The target is a putative GNAT family acetyltransferase from Kribbella, or possibly one domain of it.

Target sequence: MSSEGQAAAAEDLIDNTGQGRFELCRDGELVGWLYYTHLRPNRYALQHTEVESSHQHQGVAGAMVRRVLDEIRSREGTITAICPFVVDYLSRTTTYADLIDGRHPGYSNRAAAESAARAKAGG

Starting antibody Fv, numbered sequentially along each chain: VH: QVQLVQSGAEVKETGESLNISCKVSGNSFTFHGISWVRQMPGNGLEWMGRIAPYYSDINYRPSFQGHVTISADKSTSTAYLQWRSLKASDTAMYYCARSNGFFFDGIIYYSALQIWGQGTMVTVSS VL: EIVMTQSPLTLPVTPGAPASISCRSSQSLLDYFDNNLLDWYLQKPGQSPQLLIYLASSRYSGVPDRFSGSGSGTDFTLKISRVEAEDVGVYYCMQSLRGVDFGQGTRLEIK

A model of the two together, with the target as the first chain:
């Protein structure tokens, strides 16, 4: 049972399969989303994380990534880490090491993921 | 429930300009690509090109480069296919279709064309 | 461009019988993620194309399980285990590894 502040029961994770993204909602308001693509059944390429501008710097991205990783574990899935934030999150804990796809893990460090992300923006 | 809604049928003469549209309803442009596909009367499907506004990526089949322009307006979630000067051989059905896309290690990967518009019939008389 | 060759181009089938359509690409369609970027579409008479199979073998949402895809690299097959009247139309394979190319289509007809 979560003992987080006063709003723990108002947080929902929704899998928007039509958009290819997980959505984090607080009190019915969309506060963050994490884009993914299925590379194979139960293999998730986690490509990009966004947080609604008025909710930035409030721990939304970290909470969302945790919820997404828990959900993928419950589906017995694996991940390919593309998003710099996800790569960084995974570098700070061993809790989800078992979810990283053995054949296609994605980026192994934040700098590599960020360099690739900047290259995409340039062109 | 994402839908692609195309502008209505067009009857034109050679040399005229034309702009047809494909509006994405239900959701905004994000990591998606919008392709234009031509089907000439009695013929198969032919990919013309794709735009992915988030990635600043536009690709044309070489045979269409210079003849048509593909563009988009993010604020209205609308993609466009434009001719400056129509030819009789432009008589065809034109579909727009949406794919997902993601960027990894210098490459944008596009998925299957999951959602299709209803088509826009263009008839060009000489 | 990748040349996509379908066979047969016309496929008459007795109702209830199986059907098989072949698609061959001029280059391997295998990407970095070990996915074959080969999709199958059906265009029913008077309708827009609809996605049936993606990544060579995955059925799209709502597609009946009598449709299946297989193959890898350059050789791909779409199978219909029991053809129904509603399956009439033109079937296209499509590659999306380098640009996009469609096969020339296979017209499935009921005898």
């Amino acid at each position: 049972m979560s003992s987080e502040g006063q709003a723990a029961a108002a947080e929902d994770l929704i899998d928007n399969t039509g958009q290819g993204r997980f959505e984090l909602c607080r009190d019915g308001e969309l506060v963050g989303w994490l884009y993914y693509t299925h590379l194979r059944p139960n293999r998730y390429a986690l490509q990009h994380t966004e947080v609604e501008s008025s909710h930035q710097h409030q721990g939304v991205a970290g909470a969302m990534v945790r919820r997404v990783l828990d959900e993928i574990r419950s589906r017995e899935g694996t991940i390919t880490a593309i998003c710099p934030f996800v790569v960084d999150y995974l570098s700070r804990t061993t809790t989800y090491a078992d979810l990283i796809d053995g054949r296609h893990p994605g980026y192994s460090n934040r700098a590599a993921a960020e360099s690739a992300a900047r290259a995409k923006a340039g062109g | 429930q994402v839908q692609l809604v195309q502008s209505g049928a067009e009857v034109k003469e050679t040399g005229e300009s034309l702009n047809i549209s494909c509006k994405v309803s239900g959701n905004s442009f994000t990591f998606h690509g919008i392709s234009w596909v031509r089907q000439m009367p009695g013929n198969g499907l032919e990919w013309m090109g794709r735009i992915a506004p988030y990635y600043s990526d536009i690709n044309y089949r070489p045979s269409f480069q210079g003849h048509v322009t593909i563009s988009a307006d993010k604020s209205t979630s609308t993609a466009y296919l434009q001719w400056r000067s129509l030819k009789a051989s432009d008589t065809a059905m034109y579909y727009c279709a949406r794919s997902n896309g993601f960027f990894f290690d210098g490459i944008i990967y596009y998925s299957a064309l999951q959602i299709w518009g209803q088509g826009t019939m263009v008839t060009v008389s000489s | 461009e990748i040349v996509m060759t379908q066979s047969p181009l016309t496929l008459p089938v007795t109702p209830g019988a199986p059907a098989s359509i072949s698609c061959r690409s001029s280059q391997s369609l295998l990407d970095y993620f070990d996915n074959n970027l080969l999709d199958w579409y059906l265009q029913k008479p008077g309708q827009s194309p609809q996605l049936l199979i993606y990544l060579a073998s995955s059925r799209y949402s709502g597609v009946p399980d009598r449709f299946s895809g297989s193959g890898s690299g350059t050789d791909f097959t779409l199978k219909i285990s029991r053809v129904e009247a509603e399956d009439v139309g033109v079937y296209y394979c499509m590659q999306s590894l380098r640009g996009v190319d469609f096969g020339q289509g296979t017209r499935l007809e009921i005898k």

Every structure and binding effect described here was computed rather than measured.

## Step 1: Heavy-chain 100

With heavy-chain N100->H in place, predicted binding was stronger than for the starting design, which could not be placed reliably on the target. The new histidine in CDR-H3 lay against target strand residues T37 and Q47 and hydrogen-bonded to both. An imidazole ring offers a flat face as well as polar nitrogens, which may have suited this polar patch. The variant became the template.

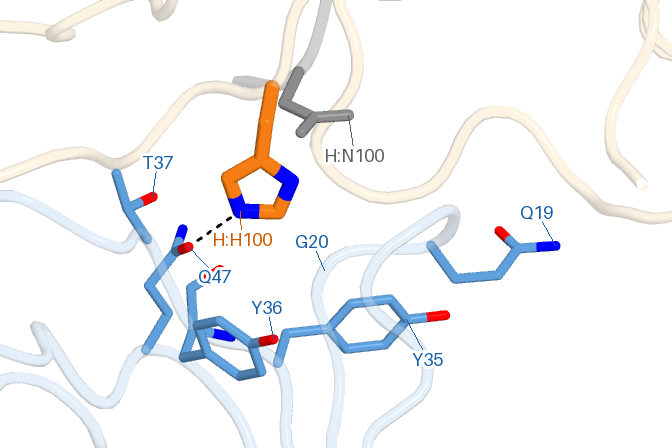
Heavy-chain N100->H near target Y35, T37 and Q47, with the old side chain gray, the new one orange and target residues blue. Throughout, dashed lines are the polar contacts of just the one model drawn; only those that persist from model to model count as bonds in the text.

## Step 2: Heavy-chain 30 and light-chain 35

According to the structural model, heavy-chain T30->S/light-chain N35->D greatly decreased binding, leaving no dependable pose. T30 in CDR-H1 had rested on target Y35, while N35 in CDR-L1 had hydrogen-bonded to target R40 and the backbone of target L39. Serine lacks threonine's methyl group, and aspartate cannot donate hydrogen bonds as an amide does. Either loss could have mattered, and the pair was discarded.

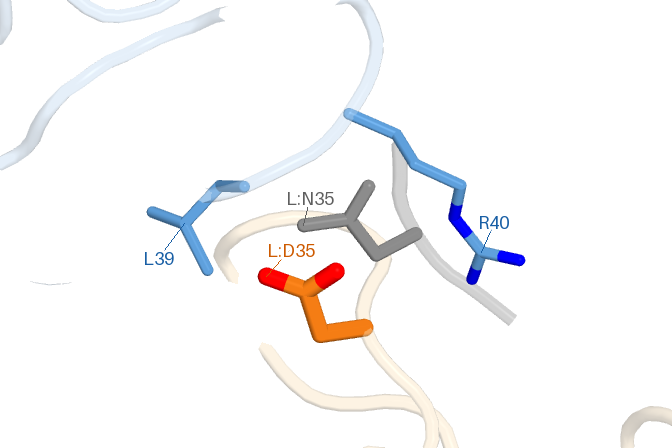
Light-chain N35->D beside target L39 and R40.

## Step 3: Heavy-chain 103

As for heavy-chain F103->L, the binder was predicted to bind about as well as before. The CDR-H3 phenylalanine had leaned on target helix residues A116 and K120, whereas leucine only grazed target Q47, I82, A116 and A117. The ring therefore seemed dispensable at this stage, but the template kept it.

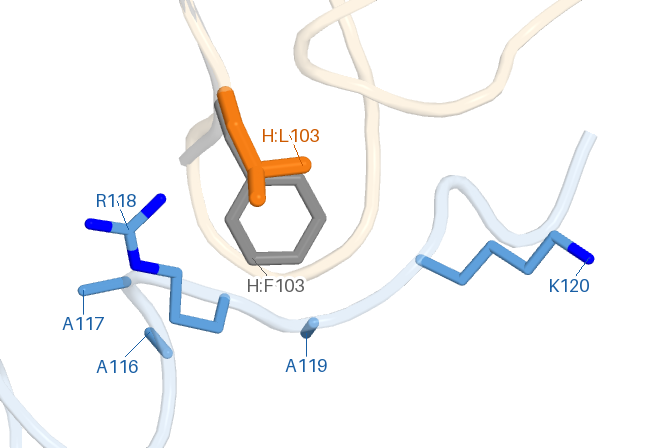
Heavy-chain F103->L beside target A116 to K120.

## Step 4: Light-chain 32 and 58

With light-chain Y32->N/S58->N, the modelled binder appeared to bind less tightly, and its placement became uncertain. Y32 in CDR-L1 had lain against target H104 and hydrogen-bonded to it through the backbone, while S58 in CDR-L2 had merely brushed target P41. Losing the aromatic ring was a plausible cause, although the substitutions were not tested separately. Neither was kept.

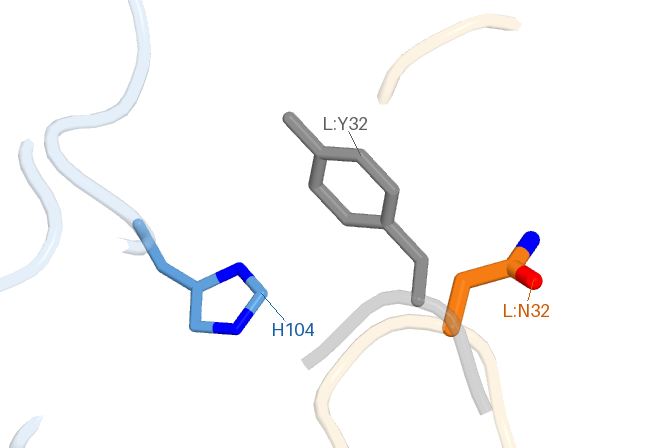
Light-chain Y32->N beside target H104.

## Step 5: Heavy-chain 101

For heavy-chain G101->N, the computed verdict was favorable. This CDR-H3 position made a backbone hydrogen bond to target Q47 both before and after, and neighboring H100 lost its hydrogen bonds to target T37 and Q47. The contacts thus did not explain the gain, though replacing a flexible glycine may have steadied the loop. N101 joined the template.

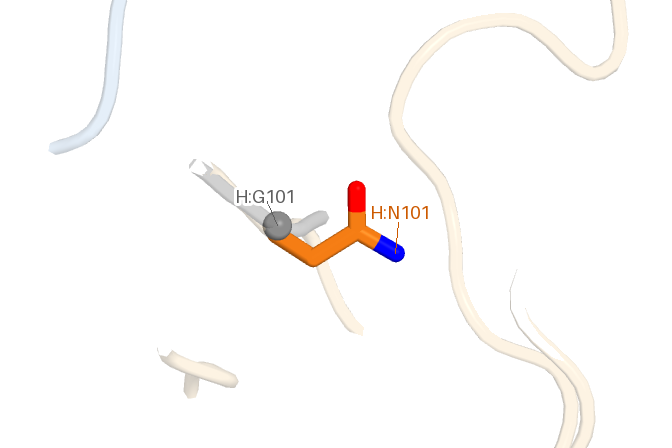
Heavy-chain G101->N, with no target residue near enough to be drawn.

## Step 6: Heavy-chain 98 and light-chain 36

With heavy-chain R98->T/light-chain N36->D in place, predicted binding was stronger than for the template. R98, at the base of CDR-H3, had hydrogen-bonded to the backbone of target G18. Threonine made no lasting contact, and heavy-chain H100 bonded to that backbone instead. Light-chain position 36 in CDR-L1 had no stable target contact in either form, but adjacent N35 moved its backbone-directed hydrogen bond from target L39 to R40.

The benefit was probably indirect and could not be assigned to either substitution. Both were carried forward.

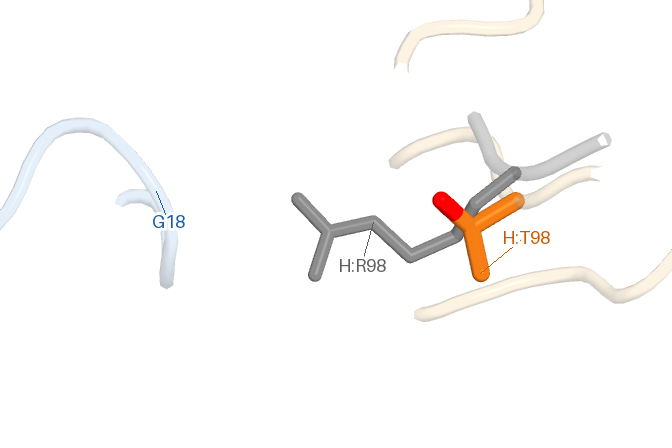
Heavy-chain R98->T beside target G18.

## Step 7: Heavy-chain 108

According to the model, heavy-chain I108->V decreased binding. Both side chains at this CDR-H3 position met target K120, but heavy-chain T30 lost its contact with target Y35. Valine is one carbon shorter and may have supported the loop or covered the lysine's hydrocarbon stem less well. Isoleucine stayed.

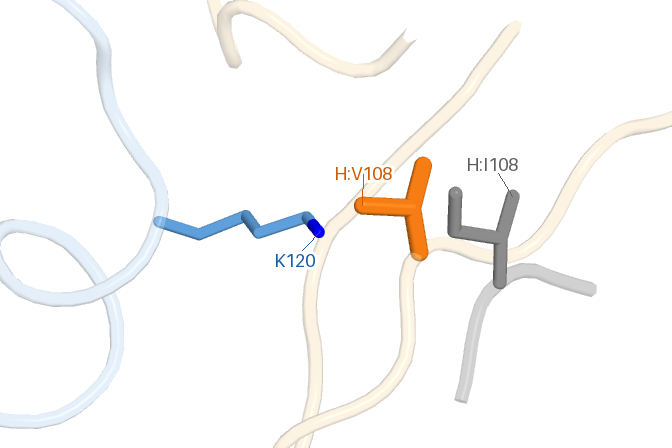
Heavy-chain I108->V beside target K120.

## Step 8: Light-chain 58

After light-chain S58->G, the binder was expected to bind about as well as before. The serine had by now formed a hydrogen bond to target R40, which glycine scarcely reached. New hydrogen bonds from heavy-chain H32 and H100 to the target backbone at Q19 and G20, respectively, may have compensated. The template was unchanged.

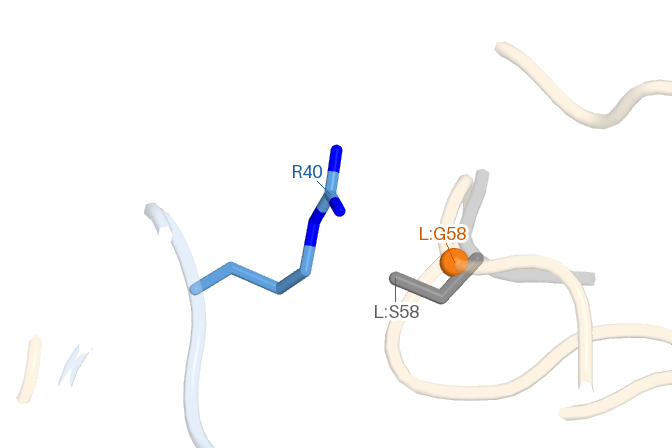
Light-chain S58->G beside target R40.

## Step 9: Light-chain 55

With light-chain L55->V, the binder appeared to bind more tightly in the prediction. The CDR-L2 leucine had pressed against target L39 and R40. Valine only skimmed them, and light-chain N35 and S57 lost hydrogen bonds to R40. However, heavy-chain F102 now reached target L39, heavy-chain F31 met target Q47, and heavy-chain Y54 met target A121. The smaller side chain may have let these aromatic residues settle closer, and V55 entered the template.

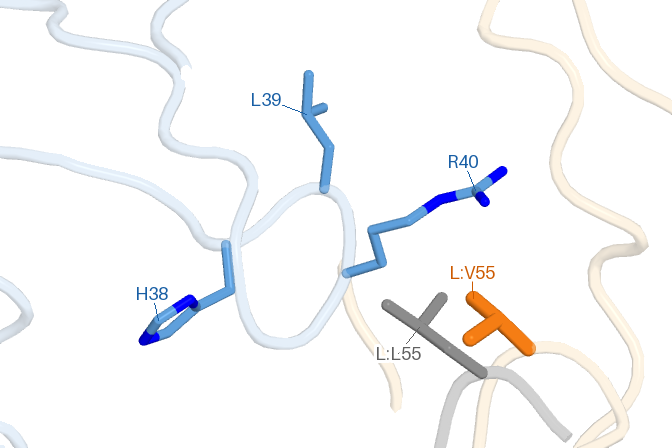
Light-chain L55->V beside target H38, L39 and R40.

## Step 10: Heavy-chain 101 again

For heavy-chain N101->G, the predicted verdict was unfavorable. The backbone hydrogen bond to target Q47 survived and heavy-chain Y55 gained a bond to Q47, but heavy-chain F103 left target A116. As in step 5, asparagine seemed to help through the shape of the loop, and it was retained.

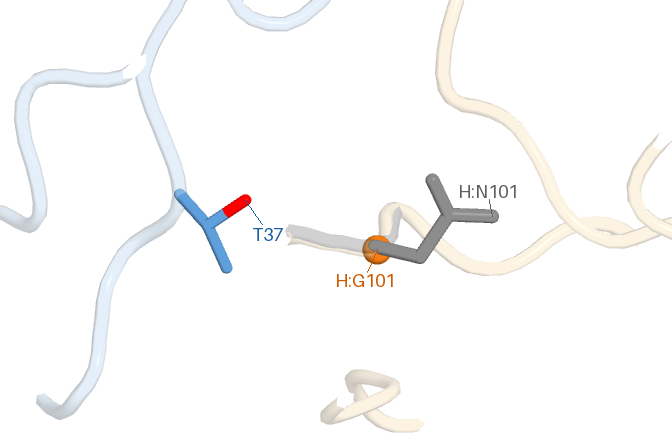
Heavy-chain N101->G near target T37.

## Step 11: Heavy-chain 108 again

With heavy-chain I108->Q in place, computed binding was weaker than for the template. Glutamine made only glancing contact with target K120, and the contacts of heavy-chain F31 with target Q47 and heavy-chain Y54 with target A121 disappeared. Together with step 7, this suggested that the position needed both the size and the nonpolar character of isoleucine, which remained.

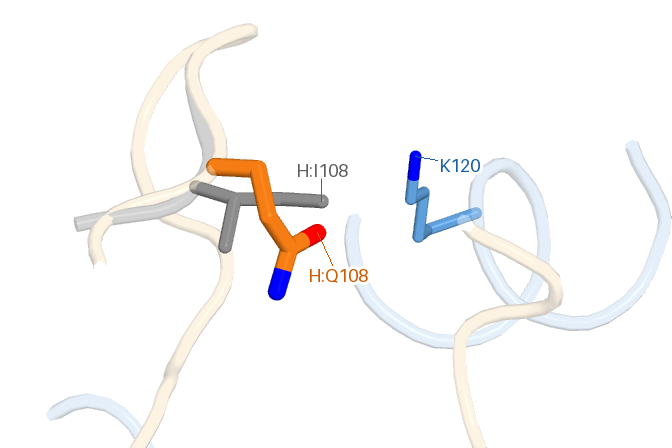
Heavy-chain I108->Q beside target K120.

## Step 12: Heavy-chain 28 and 54

According to the structural model, heavy-chain S28->D/Y54->S increased binding. S28 in CDR-H1 had hardly reached target Q19, whereas aspartate hydrogen-bonded to it through both backbone and side chain. A carboxylate is a good acceptor for a glutamine amide. In CDR-H2, serine gave up the tyrosine's contact with target A121. The new bonds offered a plausible explanation, but neither substitution was isolated, and both passed into the template.

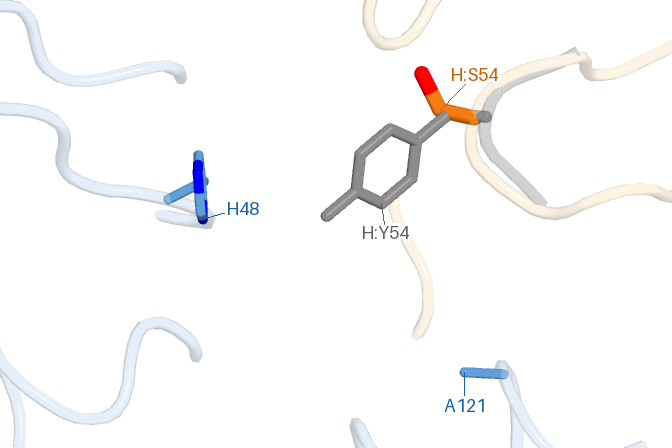
Heavy-chain Y54->S near target H48 and A121.

## Step 13: Heavy-chain 55

As for heavy-chain Y55->D, the binder was predicted to bind far worse. The CDR-H2 tyrosine had rested against target K120, and aspartate kept that contact while adding a salt bridge. Elsewhere, heavy-chain N27, H32 and F102 lost contacts with target Q19, G18 and A45, respectively. Because heavy-chain D57 already paired with K120 in the template, another charge may have been poor compensation for a broad ring. Tyrosine was kept.

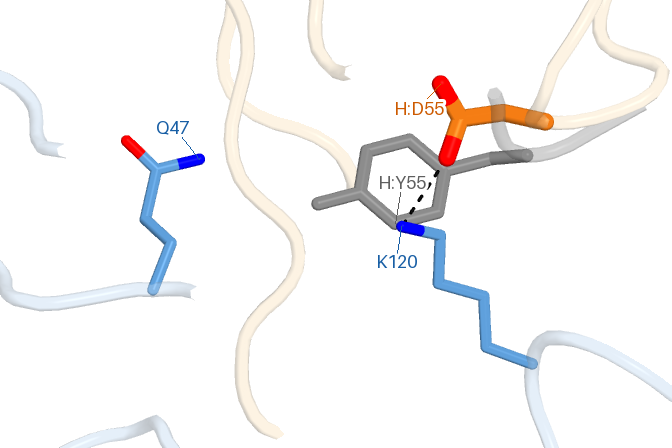
Heavy-chain Y55->D near target Q47 and K120.

## Step 14: Heavy-chain 102

With heavy-chain F102->I, the modelled binder appeared to bind less tightly. The CDR-H3 phenylalanine had spanned target T37, L39, A45, Q47 and I82, while isoleucine reached only Q47 and I82. A branched aliphatic side chain evidently could not cover this patch as a flat ring did, so the substitution was dropped.

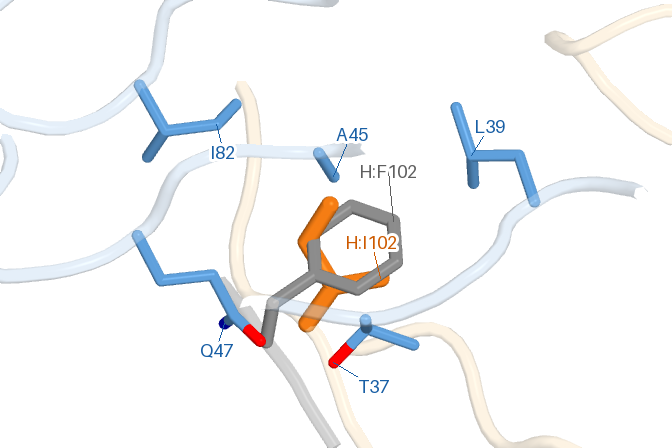
Heavy-chain F102->I among target T37, L39, A45, Q47 and I82.

## What the predictions favored

The best design was the template from step 12, carrying heavy-chain S28->D/Y54->S/R98->T/N100->H/G101->N and light-chain N36->D/L55->V. Its predicted binding was far better than at the start, and its interface was modelled with confidence.

Final sequence: VH: QVQLVQSGAEVKETGESLNISCKVSGNDFTFHGISWVRQMPGNGLEWMGRIAPSYSDINYRPSFQGHVTISADKSTSTAYLQWRSLKASDTAMYYCATSHNFFFDGIIYYSALQIWGQGTMVTVSS VL: EIVMTQSPLTLPVTPGAPASISCRSSQSLLDYFDNDLLDWYLQKPGQSPQLLIYVASSRYSGVPDRFSGSGSGTDFTLKISRVEAEDVGVYYCMQSLRGVDFGQGTRLEIK

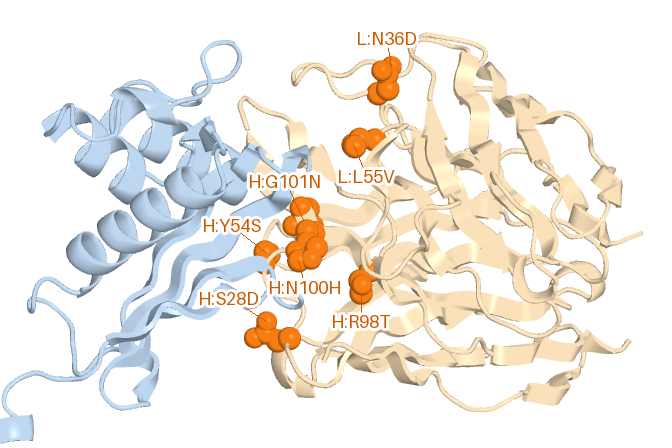
The final complex, with the target pale blue, the binder pale orange and side chains differing from the start as orange spheres.

The predictions favored an aromatic ring at heavy-chain 102 over the target's strands, with heavy-chain F31 and F104 covering target Y35 and I82 nearby. Target K120 was best met by heavy-chain Y55 and I108, with D57 supplying the opposite charge. Polar heavy-chain D28 and H32 engaged the target's G18 and Q19 loop. Light-chain Y32, F33, D34 and N35 brought rings, an acid and an amide to the surface formed by target L39, R40, R43, R103 and H104.

The models also preferred histidine at heavy-chain 100, asparagine at heavy-chain 101 and valine at light-chain 55, although none made a firm side-chain contact with the target in the final complex. They disfavored glycine at heavy-chain 101, a shorter or polar residue at 108, isoleucine at 102 and especially aspartate at 55, even with its added salt bridge.